Side-chain replacements in a minibinder against SufE

The target was the bacterial Fe-S metabolism protein SufE.

Target sequence: MSSNTHSRPEKLDKIVQKFKRRDNPKQKYEQLLWYAQKLEPMPETEKTPENKVSGCVSQVYITSTLDQGKIFYQGDSDAQLVKGLVAFLIAGLNGLTPQEIITLTPDFIEETGLQVSLTPSRANGFINIFKKMQQQAIFLSH

Starting binder sequence: NQEAEEEDARSTDEEAMRFSKIILHLAQQDYVDAGMSAEEIREWARSFMLPRELRLFEAMFDEFVAEQAGLQGQ

The two are predicted to dock like this:
């Protein structure tokens, strides 16, 4: 049995598949807004330069904690659709180990089909949010 | 597409306005902060917004663009 070389954490894969099944760009956006509704607001005291995602047109903040070897993220944005992108990533990555997050490639982002529906600056911003989460996982792994 | 098109026709003006304002906020940031042209932004919105939403969006976006181009005091 070949190792699942395309393996990614099962939770993340299930969420990616939900977006793939929605061929209509409007349906993808509706799914993002659904995720955005579930995102708890971040306290203003945590919206610091260190937590800010660079390379995003919107204001985006990500924080992380390590609890029993697993990473848990919080995030916020001033734009509702971007809150959806943040919430999607949090839903997919929360509870993973630092190593699981660090070794992920951004291929799953392309598989969602969201990048085709976003402007170039928003597509880059989406990848930058993920890279920030990886940077935090690297930091927390020490 | 069948029943989805009928559901779109039945969506309220309130729902269409809410979505249009969400997209408008993104458009304003792309215009001011990312330097996208108004036409690029309209093409983007047109690719995914439903007709009722798009009409609301374009009206608000056109007004915003005109305000940004507003005259410098002389």
């Amino acid at each position: 049995m070949s190792s699942n070389t395309h393996s990614r954490p099962e939770k993340l894969d299930k969420i990616v598949q939900k977006f793939k099944r929605r061929d209509n760009p409007k349906q993808k956006y509706e799914q993002l807004l659904w995720y955005a509704q579930k995102l708890e607001p971040m306290p203003e005291t945590e919206k610091t330069p260190e937590n800010k995602v660079s390379g995003c047109v919107s204001q985006v903040y990500i924080t992380s904690t390590l609890d029993q070897g697993k990473i848990f993220y919080q995030g916020d944005s001033d734009a509702q659709l971007v809150k959806g992108l943040v919430a999607f990533l949090i839903a997919g990555l929360n509870g993973l180990t630092p190593q699981e997050i660090i070794t992920l490639t951004p291929d799953f982002i392309e598989e969602t089909g969201l990048q085709v529906s976003l402007t170039p600056s928003r597509a880059n911003g989406f990848i930058n949010i993920f890279k920030k989460m990886q940077q935090q996982a690297i930091f927390l792994s020490h | 597409n069948q029943e989805a098109e009928e559901e779109d026709a039945r969506s309220t003006d309130e729902e269409a306005m809410r979505f249009s304002k969400i997209i408008l906020h993104l458009a304003q940031q792309d215009y001011v902060d990312a330097g996208m042209s108004a036409e690029e932004i309209r093409e983007w919105a047109r690719s995914f917004m439903l007709p009722r939403e798009l009409r609301l969006f374009e009206a608000m976006f056109d007004e915003f663009v005109a305000e940004q181009a507003g005259l410098q005091g002389q």

All structures and binding changes here were computed, and none was measured in the lab.

Carrying glutamate in place of Asp30, the binder formed a weaker predicted interaction than the starting design. Asp30, on the binder's second helix, had made a salt bridge with target Arg122. Glutamate kept the charge but added a methylene, and the complex could no longer be modelled with confidence. In these surroundings, the reach of the acid seemed to matter.

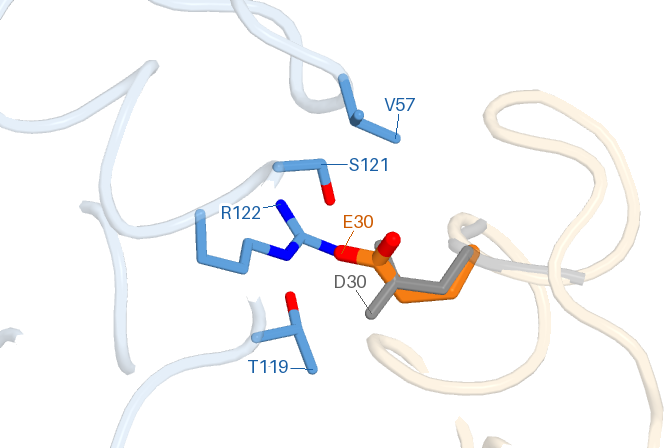
Glutamate (orange) in place of binder Asp30 (gray), laid onto the earlier pose, with target Val57, Thr119, Ser121 and Arg122 in blue. Here and below, any dashes link polar atoms that lie close in one sampled model; the text follows the consensus of the predictions, so the two can differ.

Given tyrosine in place of Asp30 and glycine in place of Phe48, the binder was expected to bind worse. This removed both the acid facing target Arg122 and a third-helix ring that had rested against target Pro25 and Tyr29. No reliable binding mode emerged, and either loss could have been responsible.

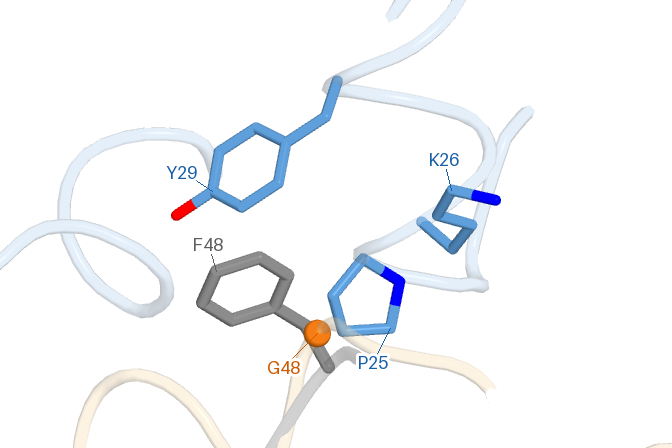
Glycine in place of binder Phe48, overlaid on the earlier pose near target Pro25, Lys26 and Tyr29.

With asparagine in place of binder Gln29, predicted affinity decreased. From the second helix, the glutamine had hydrogen-bonded to target Ser58, Asp78 and Arg122. Asparagine offers the same amide on a shorter stalk and may have fallen short of these partners, though the new pose was too uncertain to tell.

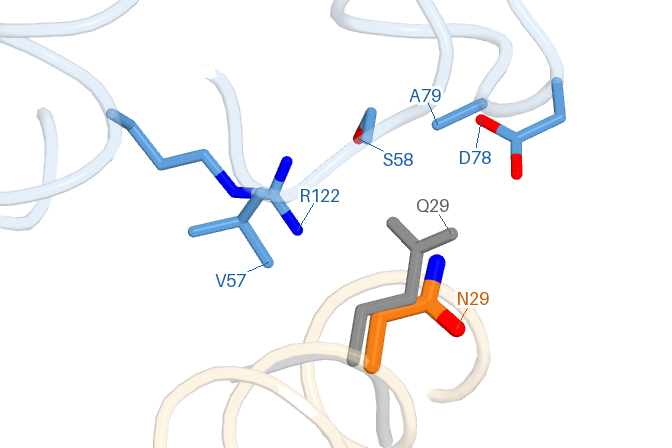
Asparagine in place of binder Gln29, overlaid on the earlier pose near target Ser58, Asp78 and Arg122.

For glycine in place of binder Asp30, computed binding went down, and the binder found no dependable placement. Glycine cannot form a salt bridge with target Arg122 and also tends to loosen a helix, so either effect might explain the drop. The starting sequence remained the working design.

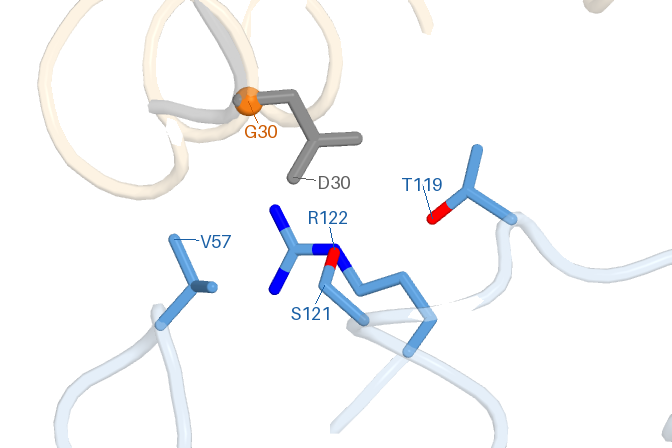
Glycine in place of binder Asp30, overlaid on the earlier pose near target Thr119, Ser121 and Arg122.

The design with aspartate in place of Leu26 and glutamate in place of Asp30 was predicted to bind better, and it became the working design. Binder Leu26, on the second helix, had packed against target Leu81 and Arg122, with a backbone hydrogen bond to the arginine. Asp26 still touched Leu81 and now formed a salt bridge with Arg122. Glu30 also paired with that arginine, while reaching target Thr119 and Ser121 with hydrogen bonds. Binder Gln29 lost its bond to target Ser58.

Since Glu30 alone had done worse, its effect depended on the residue one helical turn away. Perhaps Asp26 secured the arginine and let the longer acid settle against the neighbouring hydroxyl groups. Asp26 was not tested without Glu30.

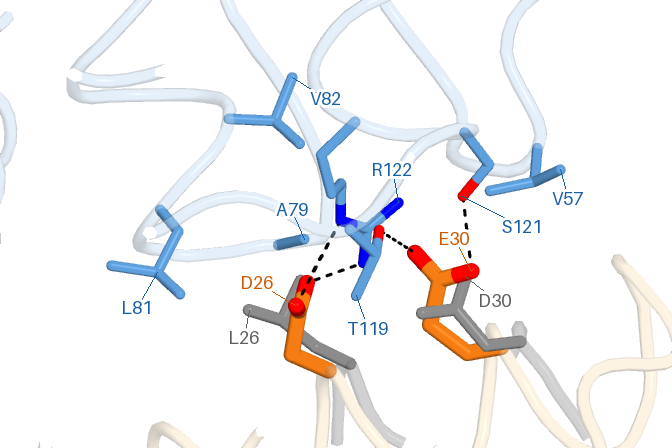
Aspartate and glutamate in place of binder Leu26 and Asp30, with target Leu81, Thr119, Ser121 and Arg122.

Modelled engagement of the target persisted about unchanged with glutamate in place of binder Gly70. Neither residue, far along the fourth helix, made lasting contact with the target, so the added charge apparently had nothing to act on. The replacement was not kept.

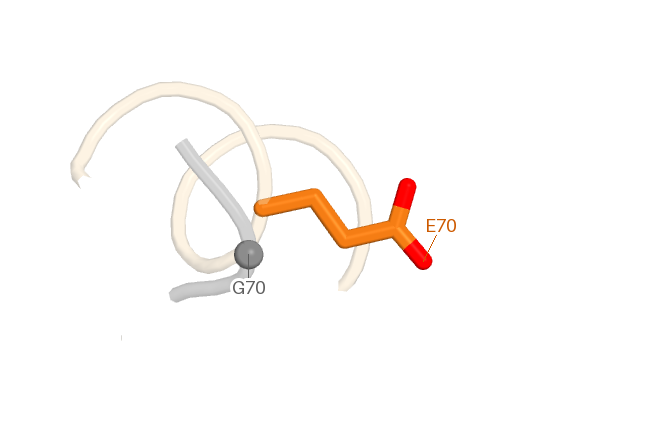
Glutamate in place of binder Gly70, with no target residue close enough to draw.

Carrying glutamine in place of Ser11, the binder formed a stronger predicted interaction than the working design, and the replacement was carried forward. The serine, in a binder loop, had no stable contact with the target. The longer glutamine just grazed target Lys26, too faint a touch to explain the gain convincingly.

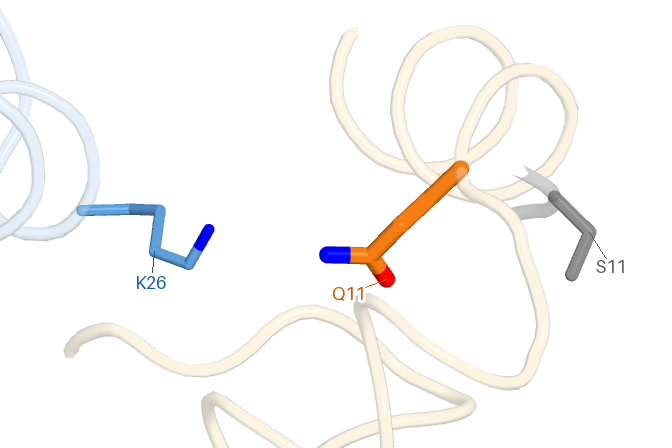
Glutamine in place of binder Ser11 near target Lys26, with the old binder laid onto the new pose.

Given glutamine in place of Asp26, the binder was expected to bind far worse. The aspartate had sat against target Leu81 and paired with Arg122, whereas the glutamine design had no trustworthy pose. A neutral amide can hydrogen-bond but cannot make a salt bridge. With Glu30 present, both leucine and glutamine had now fared worse than aspartate, suggesting that a short, negatively charged side chain suited this spot.

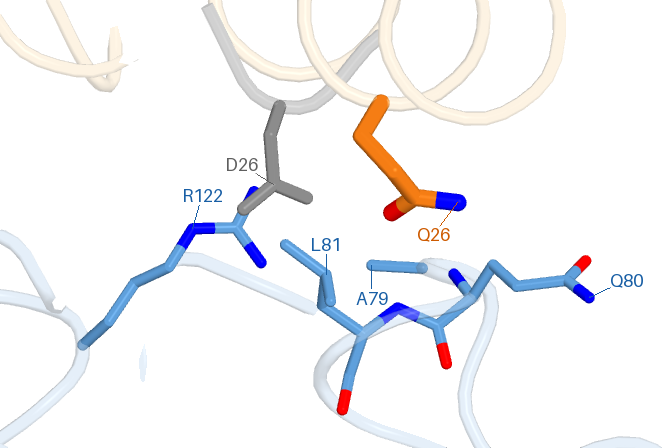
Glutamine in place of binder Asp26, with target Ala79, Gln80, Leu81 and Arg122.

With histidine in place of binder Phe48, predicted affinity decreased. Histidine preserved the packing on target Pro25 and Tyr29 and added a contact with Ser117, but its neighbours rearranged. Binder Ile23 and Trp44 came to lean on Tyr29, Trp44 lost its hydrogen bond to that tyrosine, and binder Phe19 left target Lys26. The smaller, more polar ring probably suited this proline and tyrosine surface less well, despite the new contacts.

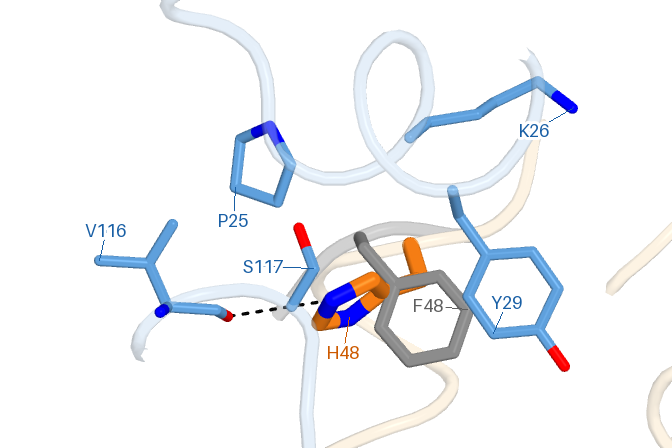
Histidine in place of binder Phe48, with target Pro25, Lys26, Tyr29 and Ser117.

For threonine in place of binder Ile23, computed binding stayed roughly level. The second-helix isoleucine had only brushed target Leu81, while threonine lay against target Ser117 in a shifted pose. Binder Trp44 gained packing on target Tyr29, and binder Glu7 moved away from the like charge of target Glu30. In exchange, binder Phe19 and Ile22 lost contact with target Lys26 and Gln80, respectively. These changes may have cancelled out, and the working design kept Ile23.

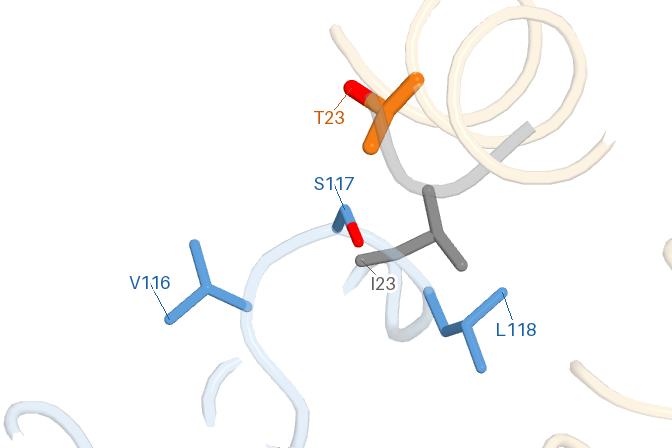
Threonine in place of binder Ile23 near target Val116, Ser117 and Leu118, with the old binder laid onto the new pose.

The design with glutamine in place of Met36 and glutamate in place of Trp44 was predicted to bind far worse. Binder Met36, in a loop, and Trp44, on the third helix, had both covered target Thr119. The tryptophan had also hydrogen-bonded to target Tyr29 and the backbone of Ser117. Losing so much nonpolar surface plausibly explained why no convincing complex formed, but the two replacements could not be judged separately.

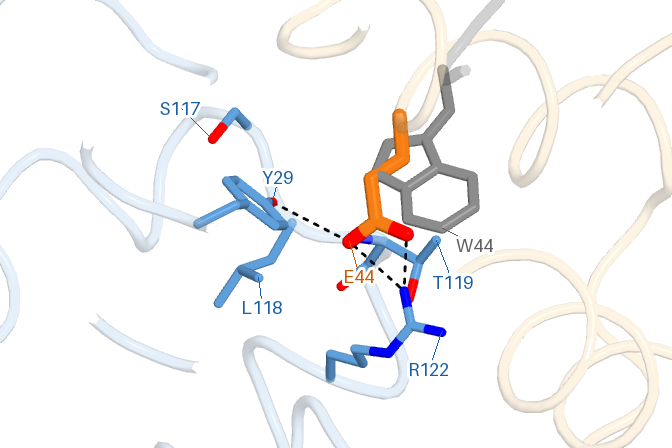
Glutamate in place of binder Trp44, with target Tyr29, Ser117, Thr119 and Arg122.

Modelled engagement waned sharply with tryptophan in place of binder Glu53. That fourth-helix acid had formed a salt bridge with target Lys26. Tryptophan removed the charge and added considerable bulk, and the binder's placement became uncertain. The lysine appeared to favor an acidic partner, although crowding could also have contributed.

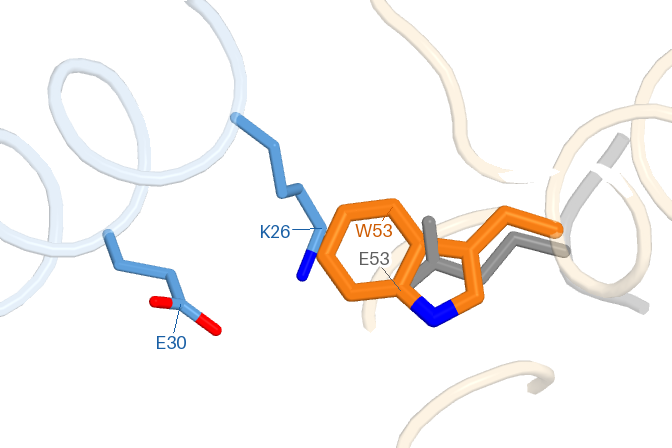
Tryptophan in place of binder Glu53, overlaid on the earlier pose near target Lys26 and Glu30.

Carrying glycine in place of Ala34, the binder formed a stronger predicted interaction, and this became the working design. The loop alanine had lightly touched target Val57 and Ser121, while glycine made no persistent contact. Elsewhere, binder Ile22 gained packing on target Leu81, Ile23 on Tyr29, and Asp26 on Arg122. Binder His25 and Gln29 gave up their hydrogen bonds to target Asp78. Glycine can adopt backbone angles that alanine disfavors, so it may have helped indirectly by letting the second helix seat differently.

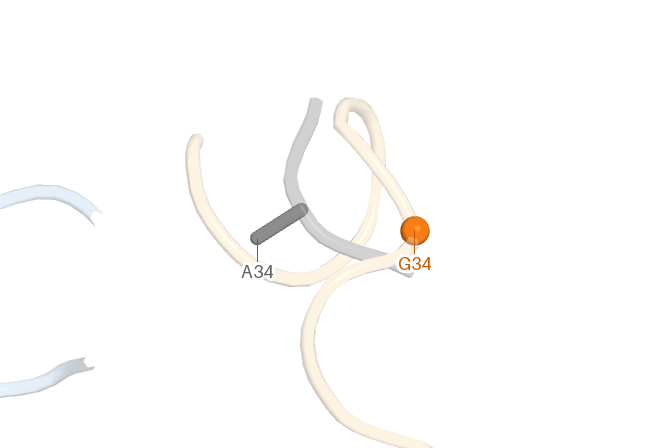
Glycine in place of binder Ala34, with the old binder laid onto the new pose and no target residue close enough to draw.

Given arginine in place of Pro51, the binder was expected to bind worse. Neither residue had a sustained target contact from this fourth-helix position, so the contacts did not explain the result. Proline's rigidity may have helped shape the stretch between binder Phe48 and Glu53.

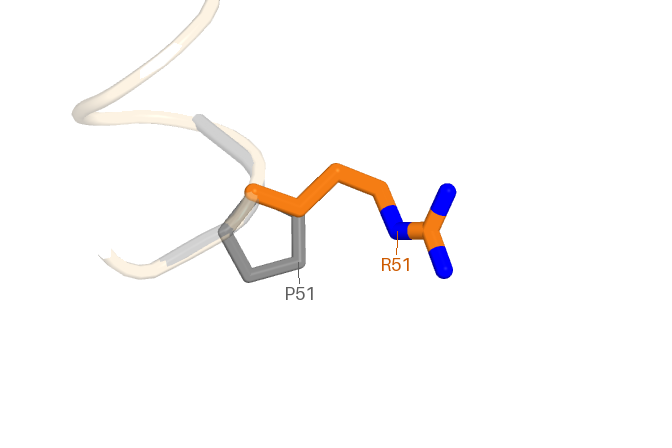
Arginine in place of binder Pro51, with no target residue close enough to draw.

With glutamine in place of binder Glu3 and serine in place of binder Ala27, predicted affinity decreased steeply. These positions, on the first and second helices, had no regular contact with the target before or after, leaving the drop unexplained. Serine favors helices less than alanine and might have unsettled the segment bearing binder Asp26 and Glu30, but it was not tested alone.

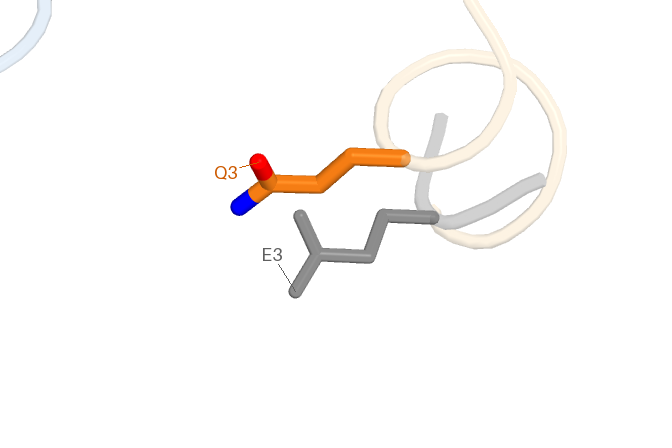
Glutamine in place of binder Glu3, with no target residue close enough to draw.

For leucine in place of binder Ile22 and arginine in place of binder Glu30, computed binding went far down, with no credible pose. Ile22 had fitted against target Leu33, Gln80 and Leu81. Glu30 by then held target Thr119 and Ser121 through hydrogen bonds, including to the serine's backbone. Arginine could not accept those bonds and would bring positive charge near target Arg122. That made it the likelier cause, though leucine's different branching could also have hurt.

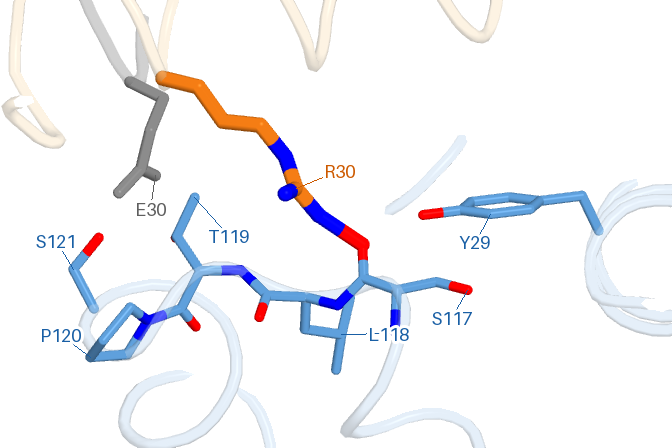
Arginine in place of binder Glu30, with target Ser117, Thr119, Pro120 and Ser121.

The design with tyrosine in place of Phe19 was predicted to bind far worse. This ring on the binder's second helix had nestled among target Lys26, Tyr29 and Leu33. Adding just a hydroxyl left the complex without a well-defined arrangement. Presumably the site lacked either room for that group or a hydrogen-bond partner to offset burying it.

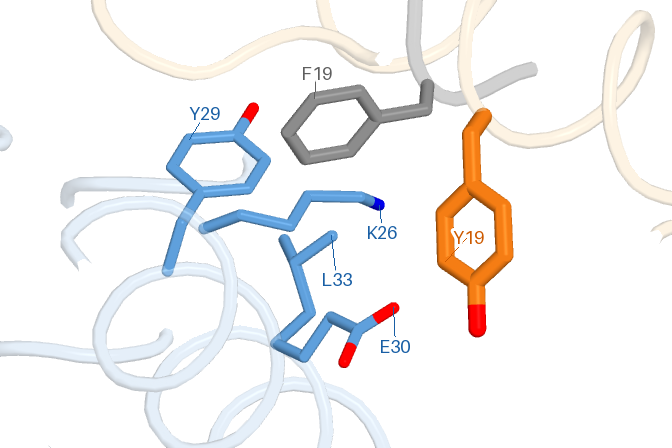
Tyrosine in place of binder Phe19, with target Lys26, Tyr29, Glu30 and Leu33.

Modelled engagement intensified with glutamine in place of both binder Arg10 and binder Asp33, and both replacements were kept. Position 10, on the first helix, made no steady contact with either side chain. On the second helix, Asp33 had only skimmed target Val57 and Ser121, whereas Gln33 packed against Val57. A longer, uncharged side chain plausibly suited the nonpolar valine better, but neither replacement was tested alone.

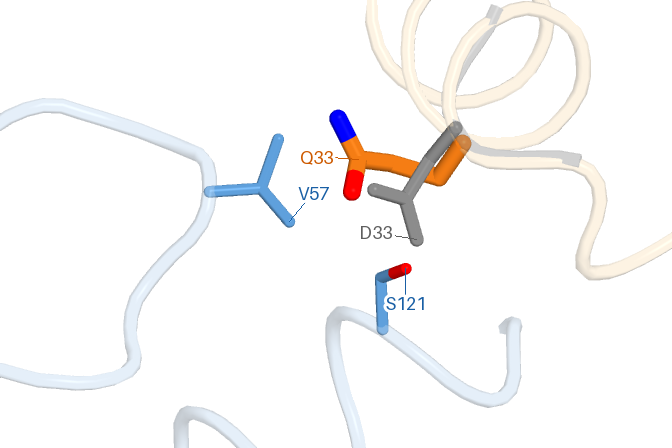
Glutamine in place of binder Asp33, with target Val57 and Ser121.

That design was the best overall, with a confidently modelled interface and far better predicted binding than the start. It carried Gln10, Gln11, Asp26, Glu30, Gln33 and Gly34.

Final binder sequence: NQEAEEEDAQQTDEEAMRFSKIILHDAQQEYVQGGMSAEEIREWARSFMLPRELRLFEAMFDEFVAEQAGLQGQ

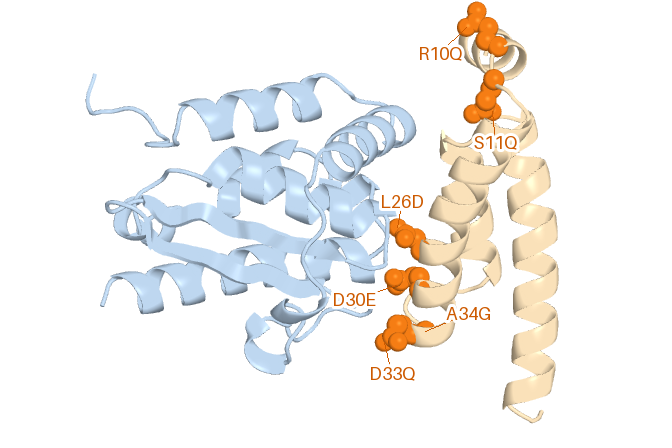
The whole final complex, with the target pale blue, the binder pale orange and the side chains that differ from the start as orange spheres.

The predictions favored acids at binder positions 26 and 30 together: a short aspartate paired with target Arg122, and a longer glutamate hydrogen-bonded to target Thr119 and Ser121. Binder Gln29 also reached Arg122, while binder Glu53 supplied an acid for target Lys26. They favored plain phenyl rings at binder positions 19 and 48, on the target surface formed by Pro25, Lys26, Tyr29 and Leu33. Binder Ile22 covered target Leu33 and Leu81, Met36 and Trp44 covered target Thr119, and Gln33 lay on target Val57, although these were only varied in pairs. Glycine at binder position 34 and glutamine at 11 were preferred despite little or no direct contact.

The predictions argued against removing the interface acids, shortening binder Gln29, making either phenyl ring more polar, or introducing Glu30 while Leu26 remained. They also urged care away from the contact surface, where some replacements lowered computed binding without touching the target.